# Fitting a minibinder to a MOSC domain-containing protein

The binder covers a patch of loops and helices on a MOSC domain-containing protein from Actinomycetota, where charged side chains lie among hydrophobic ones. All structures and outcomes here are computed, and none has been checked by experiment.

Target sequence: MPTVARFNVTPVKSTALHHPDHIRVERSGVVGNRDFFFLDENGKLFGGSKLGPLVRIHAEHDEQTDSLRLSFPDGVAVSGSAAGDGEALEVDFWGRRVIVRVVEGPWTEHLSRFAGRDLRLVRVERPGDGNDVRPITLVSLASVEELARQGGMGSPLDPRRFRMTIELAGLAPHEEDRWSGRRVRVGDVALEVVEPVPRCVVTTQDPSTGERDFPTLSVIKRYRGVSDDGDLLFGVYASVEEPGTVRVGDPLILD

Starting binder, 65 residues: MFDVKDFDKEVYYDVYEWLYDKNKDLVDEIEDKHGQFGEGYTNKEKIEVLVRFYPEEIEEFLKEQ

Predicted structure:
């Protein structure tokens, strides 16, 4: 019986993942997940494809006090108000126009020094607008194990390189690919699986360092092929039909 | 000069990955200038940008094959 093995969430897109023992899921996505992201000096979305080492920044959002703490690999940690009371901007998020507010804080100078360019932290006005495409992503651990095998690895590949919301145990490799258009229940939550996820260069990066260390996309291409648009598919997107709480160990039931 | 129809879909990502490995600064510049090249766009859309605006890079890719 398939079960939840791990959650991967972060308040700030592209930064280090957290692995809570439970998550609250709303129609907009996981509460506290990806409410913030970075913009570059031109107001463009700035993420791990441009700078893999962003995963070395640890972000903690205290929702009770609405404060944000960023911790950098050099040992610097800064905290400030996460209130989105700064300038409002309209940002192109991969073809979606989203409204964000600049979150000014003590992190701005150190963040820009870390990245070697001017970066700004922003907060979405609408919950869920910081999600890549859909509010939830699912991947089978067996799929990651198969990828490692096809890539000739003698040791496990870290599934966190895919940054998928929910990692599932107890499935056959790529079984989740067959769920498109179907409903699944996990914990108190009902999801509709929508479509496979096109993968990008971030999946070739070590999830702890951000350095490219495995030819993920070339391996996927070799044994799974490409879509009609030339995309390299791994894991699935889902939308939320019934909100609720999901815990590690909860069973997943396909309807 | 070039058209996306000149390429099999199996090579769309190969062109992008080759450019990313060879000249990441140019990839970042292209993403900043063209809305259909960055993350969240299909590999077909990315190669369409390259054939239209960067034919010299396409020529170099083909020479290295």
């Amino acid at each position: 019986m398939p079960t939840v093995a791990r959650f991967n969430v972060t308040p700030v897109k592209s930064t280090a993942l957290h692995h809570p023992d439970h998550i609250r899921v709303e129609r907009s996505g996981v509460v506290g997940n990806r409410d913030f992201f970075f913009l570059d000096e031109n107001g463009k979305l700035f993420g791990g494809s441009k700078l893999g080492p962003l995963v070395r920044i640890h972000a903690e959002h205290d929702e009770q006090t609405d404060s944000l703490r960023l911790s950098f690999p050099d040992g610097v940690a800064v905290s400030g108000s996460a209130a989105g009371d700064g300038e409002a901007l309209e940002v192109d998020f991969w073809g979606r126009r989203v409204i964000v507010r600049v979150v000014e804080g003590p992190w701005t100078e150190h963040l820009s020094r870390f990245a070697g360019r001017d970066l700004r932290l922003v907060r979405v006005e609408r919950p869920g607008d910081g999600n890549d495409v859909r509010p939830i992503t699912l991947v089978s651990l067996a799929s990651v194990e198969e990828l490692a095998r096809q890539g000739g690895m003698g040791s496990p590949l870290d599934p966190r390189r895919f940054r998928m919301t929910i990692e599932l145990a107890g499935l056959a490799p790529h079984e989740e690919d067959r769920w498109s258009g179907r409903r699944v229940r996990v914990g108190d939550v009902a999801l509709e699986v929508v479509e496979p996820v096109p993968r990008c260069v971030v999946t070739t990066q070590d999830p702890s360092t951000g350095e490219r260390d495995f030819p993920t996309l070339s391996v996927i291409k070799r044994y799974r092929g490409v879509s009609d648009d030339g995309d390299l598919l791994f894991g699935v997107y889902a939308s939320v039909e019934e909100p609720g709480t999901v815990r590690v160990g909860d069973p997943l039931i396909l309807d | 000069m070039f058209d996306v129809k000149d390429f099999d879909k199996e090579v769309y990502y190969d062109v992008y990955e080759w450019l990313y490995d060879k000249n990441k600064d140019l990839v970042d510049e292209i993403e900043d200038k063209h809305g259909q090249f960055g993350e969240g766009y299909t590999n077909k859309e990315k190669i369409e940008v390259l054939v239209r605006f960067y034919p010299e890079e396409i020529e170099e890719f083909l020479k290295e094959q």

The binder meets this surface with three helices and the loop between the second and third. Each trial mutates the working design, the best so far, and is compared with it. Mutations carry forward only where stated.

## The helices and the connecting loop

Problem 1. What happens with Glu10Tyr in helix 1 and Asp32Glu in helix 2?

Solution. The pair comes out far behind in the prediction. Originally, binder Glu10 makes a backbone hydrogen bond to target Lys221, while binder Asp32 forms a salt bridge with target Lys50, close to the target's like-charged Asp40. The variant cannot be placed reliably, so its contacts are unknown.

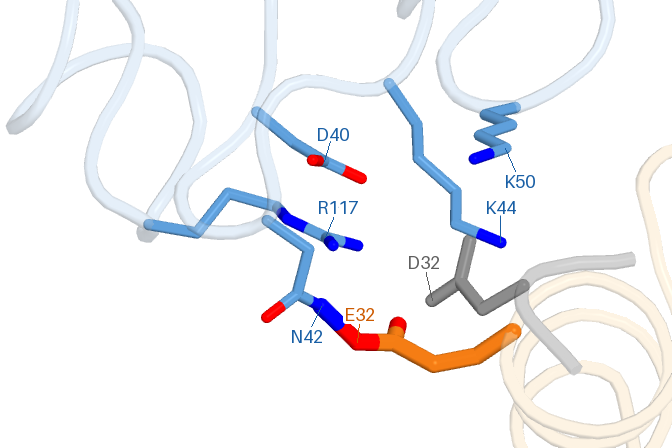
Asp32Glu near target Asp40, Lys44 and Lys50, with the old side chain gray, the new one orange and target residues blue. Each close-up shows one of several predicted models, with close polar atoms joined by dashes; the discussion ignores those that don't recur across predictions.

Problem 2. How do the loop mutations Glu39Ser and Tyr41Pro fare?

Solution. The prediction is about level. Binder Glu39 lay against target Ser49, Trp94 and Cys200, whereas serine only grazes Phe93, Asp132 and Val133. Proline gives up the tyrosine's contacts with target Trp94 and Gly95. The binder shifts, and new contacts, including its Tyr12 against target Gly230, may compensate.

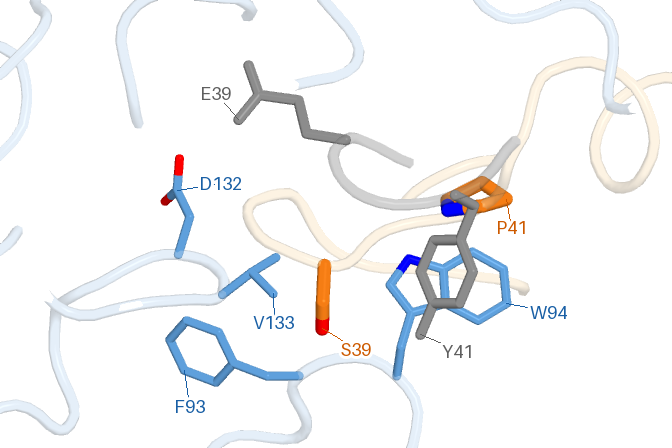
Glu39Ser and Tyr41Pro near target Phe93 and Trp94, with the old binder laid onto the new pose.

Problem 3. What about Glu39Ile in the loop with Lys44Asp in helix 3?

Solution. This is a far poorer predicted binder, with no dependable pose. Binder Lys44 rested against target Asp229, their backbones hydrogen-bonded. An aspartate might be repelled by that acidic loop, though isoleucine also cannot make the glutamate's hydrogen bond to target Ser49.

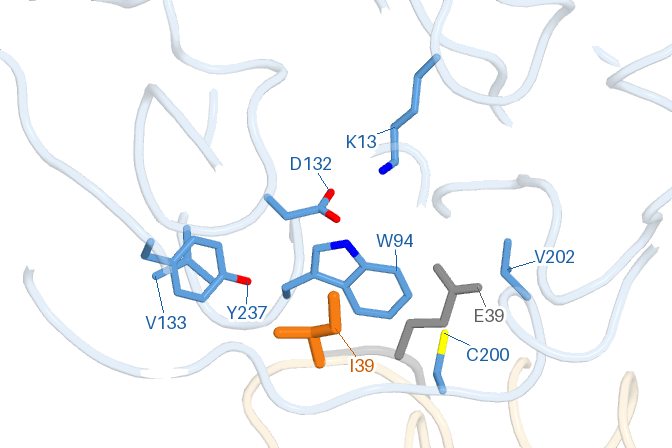
Glu39Ile near target Trp94, Val133 and Cys200.

Problem 4. Where do Lys9His, Lys24Leu, Asp32Glu and Tyr41Phe, spanning two helices and the loop, leave the design?

Solution. It falls far behind in the prediction. The replaced lysines formed a salt bridge with target Asp228 and a hydrogen bond to the backbone of target Lys50, respectively. Losing their amino groups could matter, but the new pose is too uncertain to tell.

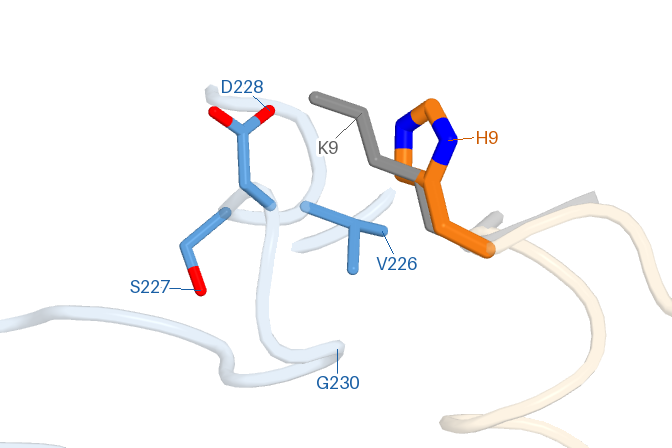
Lys9His beside target Val226 and Asp228.

Problem 5. Suppose helix 1 takes Lys9Arg and Glu10Arg: what follows?

Solution. A much poorer predicted binder results, without a trustworthy placement. Arginine preserves the positive charge facing target Asp228, but at binder position 10 it reverses the charge near target Lys221, possibly causing repulsion.

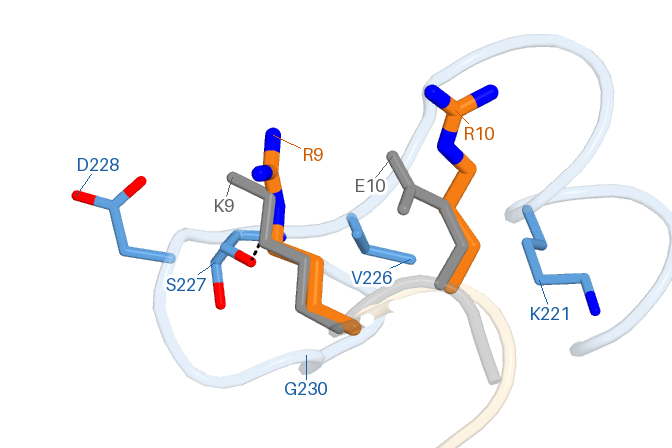
Lys9Arg and Glu10Arg near target Lys221, Val226 and Asp228.

Problem 6. What do Glu39Pro in the loop and Asn43Tyr in helix 3 do?

Solution. They come out ahead in the prediction, and both enter the working design. Proline keeps contact with target Trp94 and may stiffen the loop. Tyrosine loses asparagine's hydrogen bond to target Gly230, but lies against both Gly230 and Asp231 and retains the backbone hydrogen bond to the latter. Binder Glu17 loses its salt bridge with target Arg212. Either mutation could account for the gain.

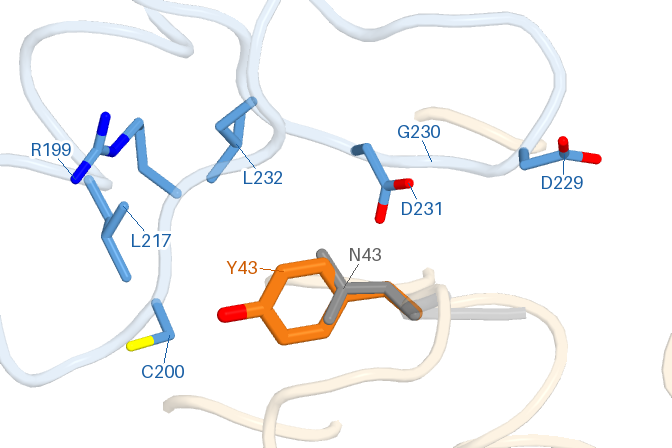
Asn43Tyr beside target Gly230 and Asp231.

## Helix 1 and its neighbors

Problem 7. How does the design respond to Tyr12His, Tyr20Arg and Asp21His in helix 1, plus Gly40Asn in the loop?

Solution. It drops far behind in the prediction, and its position becomes uncertain. Binder Tyr12 touched target Asp229, Tyr20 covered target Val201 and Arg212, and Asp21 paired with that arginine. Adding a positive charge there while removing an acid plausibly spoils the match.

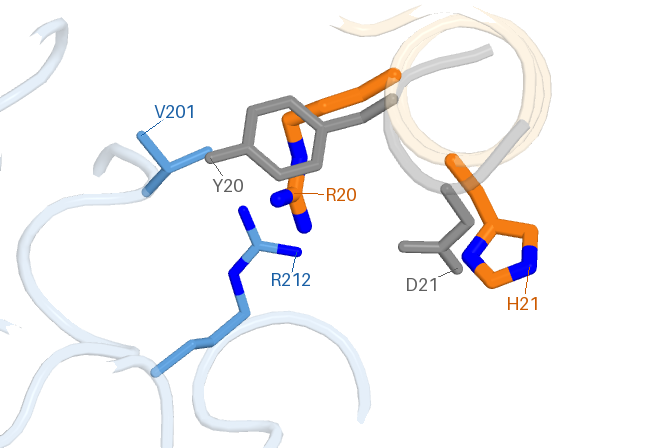
Tyr20Arg and Asp21His near target Val201 and Arg212.

Problem 8. What is the effect of Tyr13Phe in helix 1 with Lys44Gln in helix 3?

Solution. The variant is a poorer predicted binder. Phenylalanine still meets target Leu217 and Leu232, and glutamine keeps the packing and backbone bond with target Asp229. A hydroxyl and a charge are gone, but the contacts do not explain the decline.

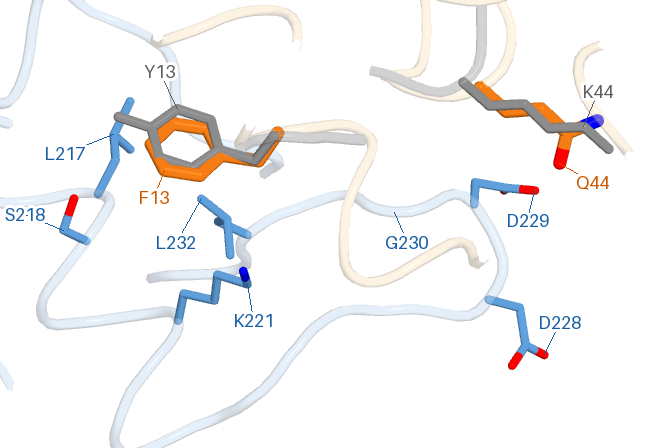
Tyr13Phe and Lys44Gln near target Leu217, Asp229 and Leu232.

Problem 9. How do Glu31Val in helix 2 and Gly40Ala in the loop compare?

Solution. They leave the prediction essentially unchanged. Valine loses the glutamate's contact with target Lys50, while alanine settles against target Trp94, which glycine only brushed. The effects may cancel.

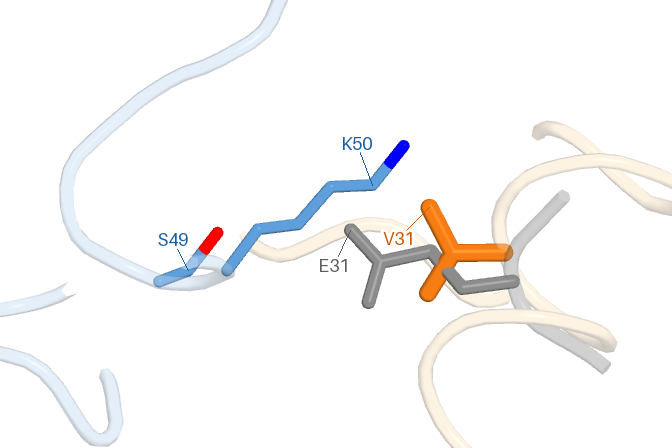
Glu31Val near target Ser49 and Lys50.

Problem 10. What if helix 1 carries Lys9Asp and Tyr13Phe?

Solution. This pair comes out behind in the prediction. The salt bridge to target Asp228 gives way to two neighboring acids, a likely penalty. Phenylalanine keeps its leucine contacts and adds target Ser218, while binder Glu17 trades that serine for target Arg212. Tyr13Phe also appears in trial 8, so it may share responsibility.

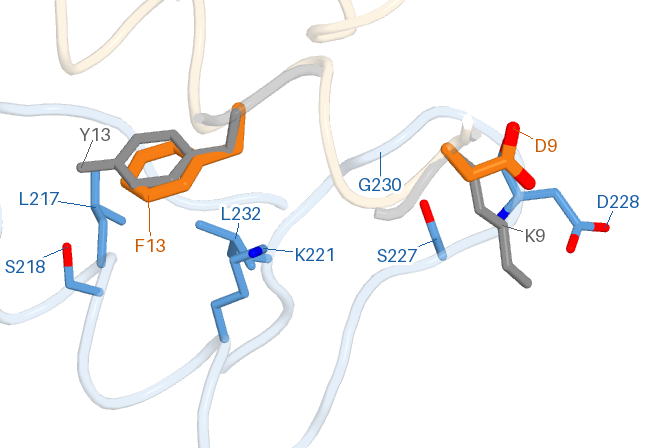
Tyr13Phe and Lys9Asp near target Leu217, Ser218 and Asp228.

## The loop and its flanking helices

Problem 11. What comes of Glu31Trp and Asp32Glu in helix 2 with Pro39Lys and Gly40Gln in the loop?

Solution. Together they make a far poorer predicted binder, with no clear pose. The original acids both contacted target Lys50, and the proline rested on target Trp94. Larger side chains may fit neither spot.

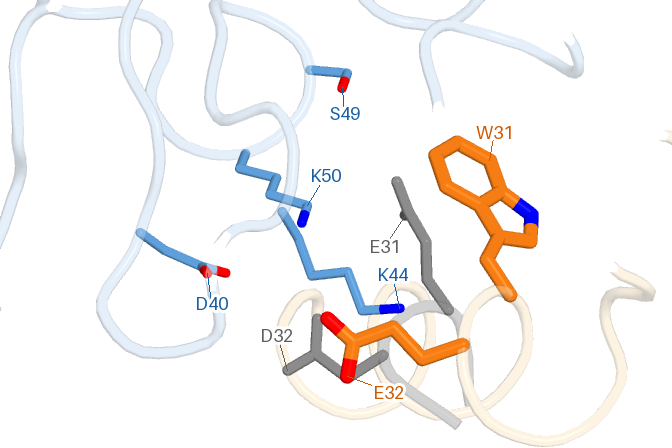
Asp32Glu and Glu31Trp near target Asp40, Lys44 and Lys50.

Problem 12. Where do Lys24Ser in helix 2 and Tyr43Val in helix 3 land?

Solution. They land far behind in the prediction. Serine loses only glancing contacts with target Ser49 and Lys50. Valine still touches target Gly230 and Asp231, but the backbone hydrogen bond disappears. The binder shifts, gaining some packing along helix 1 but losing its salt bridge to target Asp228 and some contact with Asp229. Valine's branching near the backbone may be awkward here.

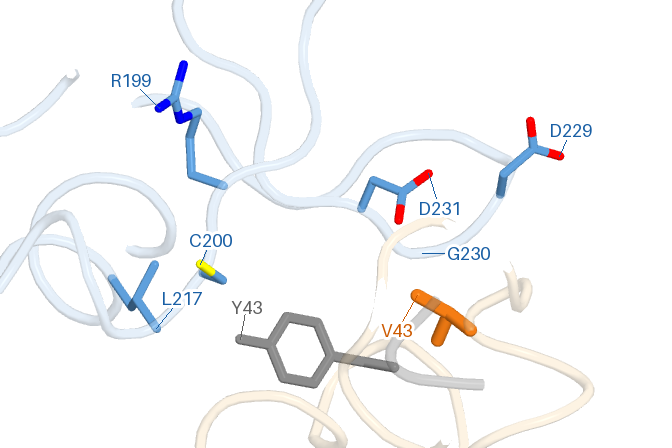
Tyr43Val near target Asp229, Gly230 and Asp231.

Problem 13. How about Glu17Leu in helix 1 with Gly35Arg, Gly38Ser and Thr42Ser in the loop?

Solution. This is a better predicted binder, and all four mutations join the working design. Arginine forms a salt bridge with target Asp92, on a strand, where glycine had no lasting contact. Leucine gives up a hydrogen bond to target Ser218. Binder Ser38 skims target Trp94, and Ser42 keeps contact with target Asp229 but not Asp231. The new charge pair is a plausible cause, though no variant isolates it.

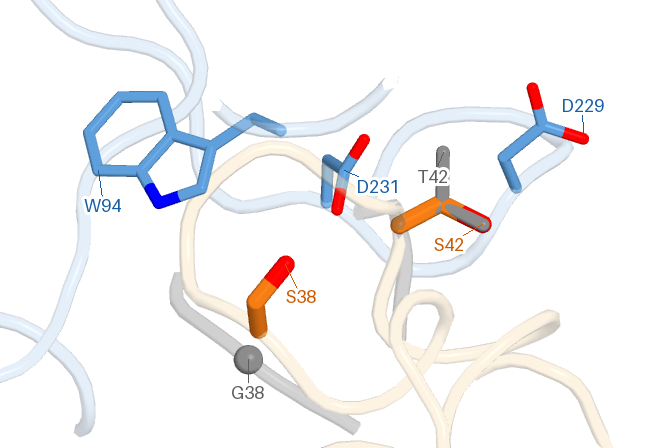
Thr42Ser and Gly38Ser near target Trp94, Asp229 and Asp231.

Problem 14. What results from Tyr12Asn and Tyr20Glu in helix 1, Gly40Ile in the loop and Tyr43Ile in helix 3?

Solution. The prediction puts this variant far behind. Binder Asn12 loses contact with target Asp229. Binder Glu20 gains a salt bridge with target Arg212, but Asp21 loses its own. Binder Ile40 meets target Trp94 and Val133, and Ile43 preserves the tyrosine's contacts, yet hydrogen bonds to target Lys221 and Gly95 vanish elsewhere. The gains apparently cannot offset the losses.

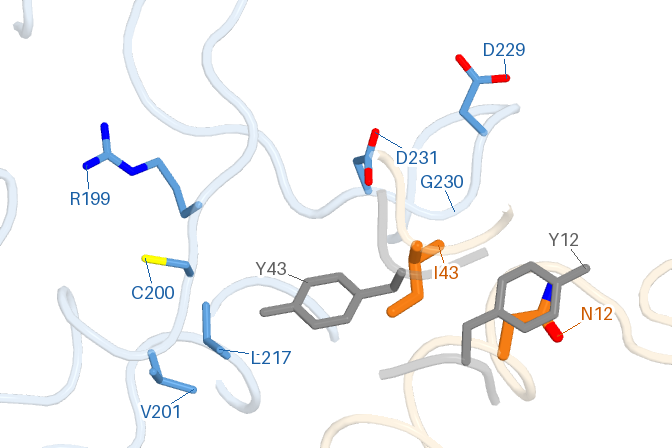
Tyr43Ile and Tyr12Asn near target Asp229, Gly230 and Asp231.

Problem 15. How do Tyr16His and Asp21Pro in helix 1 fare with Asp28His and Asp32Lys in helix 2?

Solution. They give a much poorer predicted binder that cannot be positioned with confidence. Binder Tyr16 and Asp28 hardly reached the target, but Asp21 and Asp32 paired with target Arg212 and Lys50. Proline may distort the helix, and lysine would probably repel Lys50.

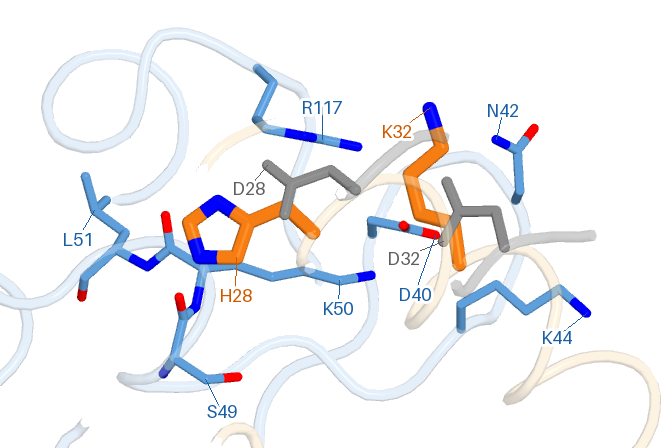
Asp32Lys and Asp28His near target Asp40 and Lys50, with the variant laid onto the earlier design's pose.

## The whole interface

The best design is that of trial 13, carrying Glu17Leu, Gly35Arg, Gly38Ser, Glu39Pro, Thr42Ser and Asn43Tyr. It comes out far ahead of the start in the prediction, with a confidently modelled interface.

Final sequence: MFDVKDFDKEVYYDVYLWLYDKNKDLVDEIEDKHRQFSPGYSYKEKIEVLVRFYPEEIEEFLKEQ

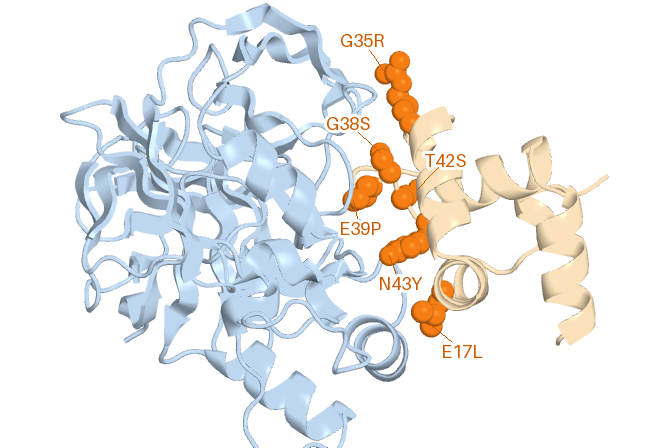
The final complex, with the target pale blue, the binder pale orange and side chains that differ from the start as orange spheres.

The predictions favor complementary charges: binder Lys9 and Arg35 opposite target Asp228 and Asp92, and binder Asp14, Asp21 and Asp32 opposite target Lys221, Arg212 and Lys50. They also favor rings for packing, with binder Tyr13 on target Leu217 and Leu232, Tyr20 on target Val201, and Pro39 and Tyr41 on target Trp94. Binder Tyr12, Tyr43 and Lys44 hold the target loop from Asp229 to Asp231, the latter two with backbone hydrogen bonds.

Because mutations always came in groups, each preference is an inference. The predictions argue against acids at binder positions 9 and 44, positive charges at 10, 20 and 32, proline within helix 1, and valine or isoleucine at 43. Even the conservative Tyr13Phe and Asp32Glu appear only in poorer predicted binders.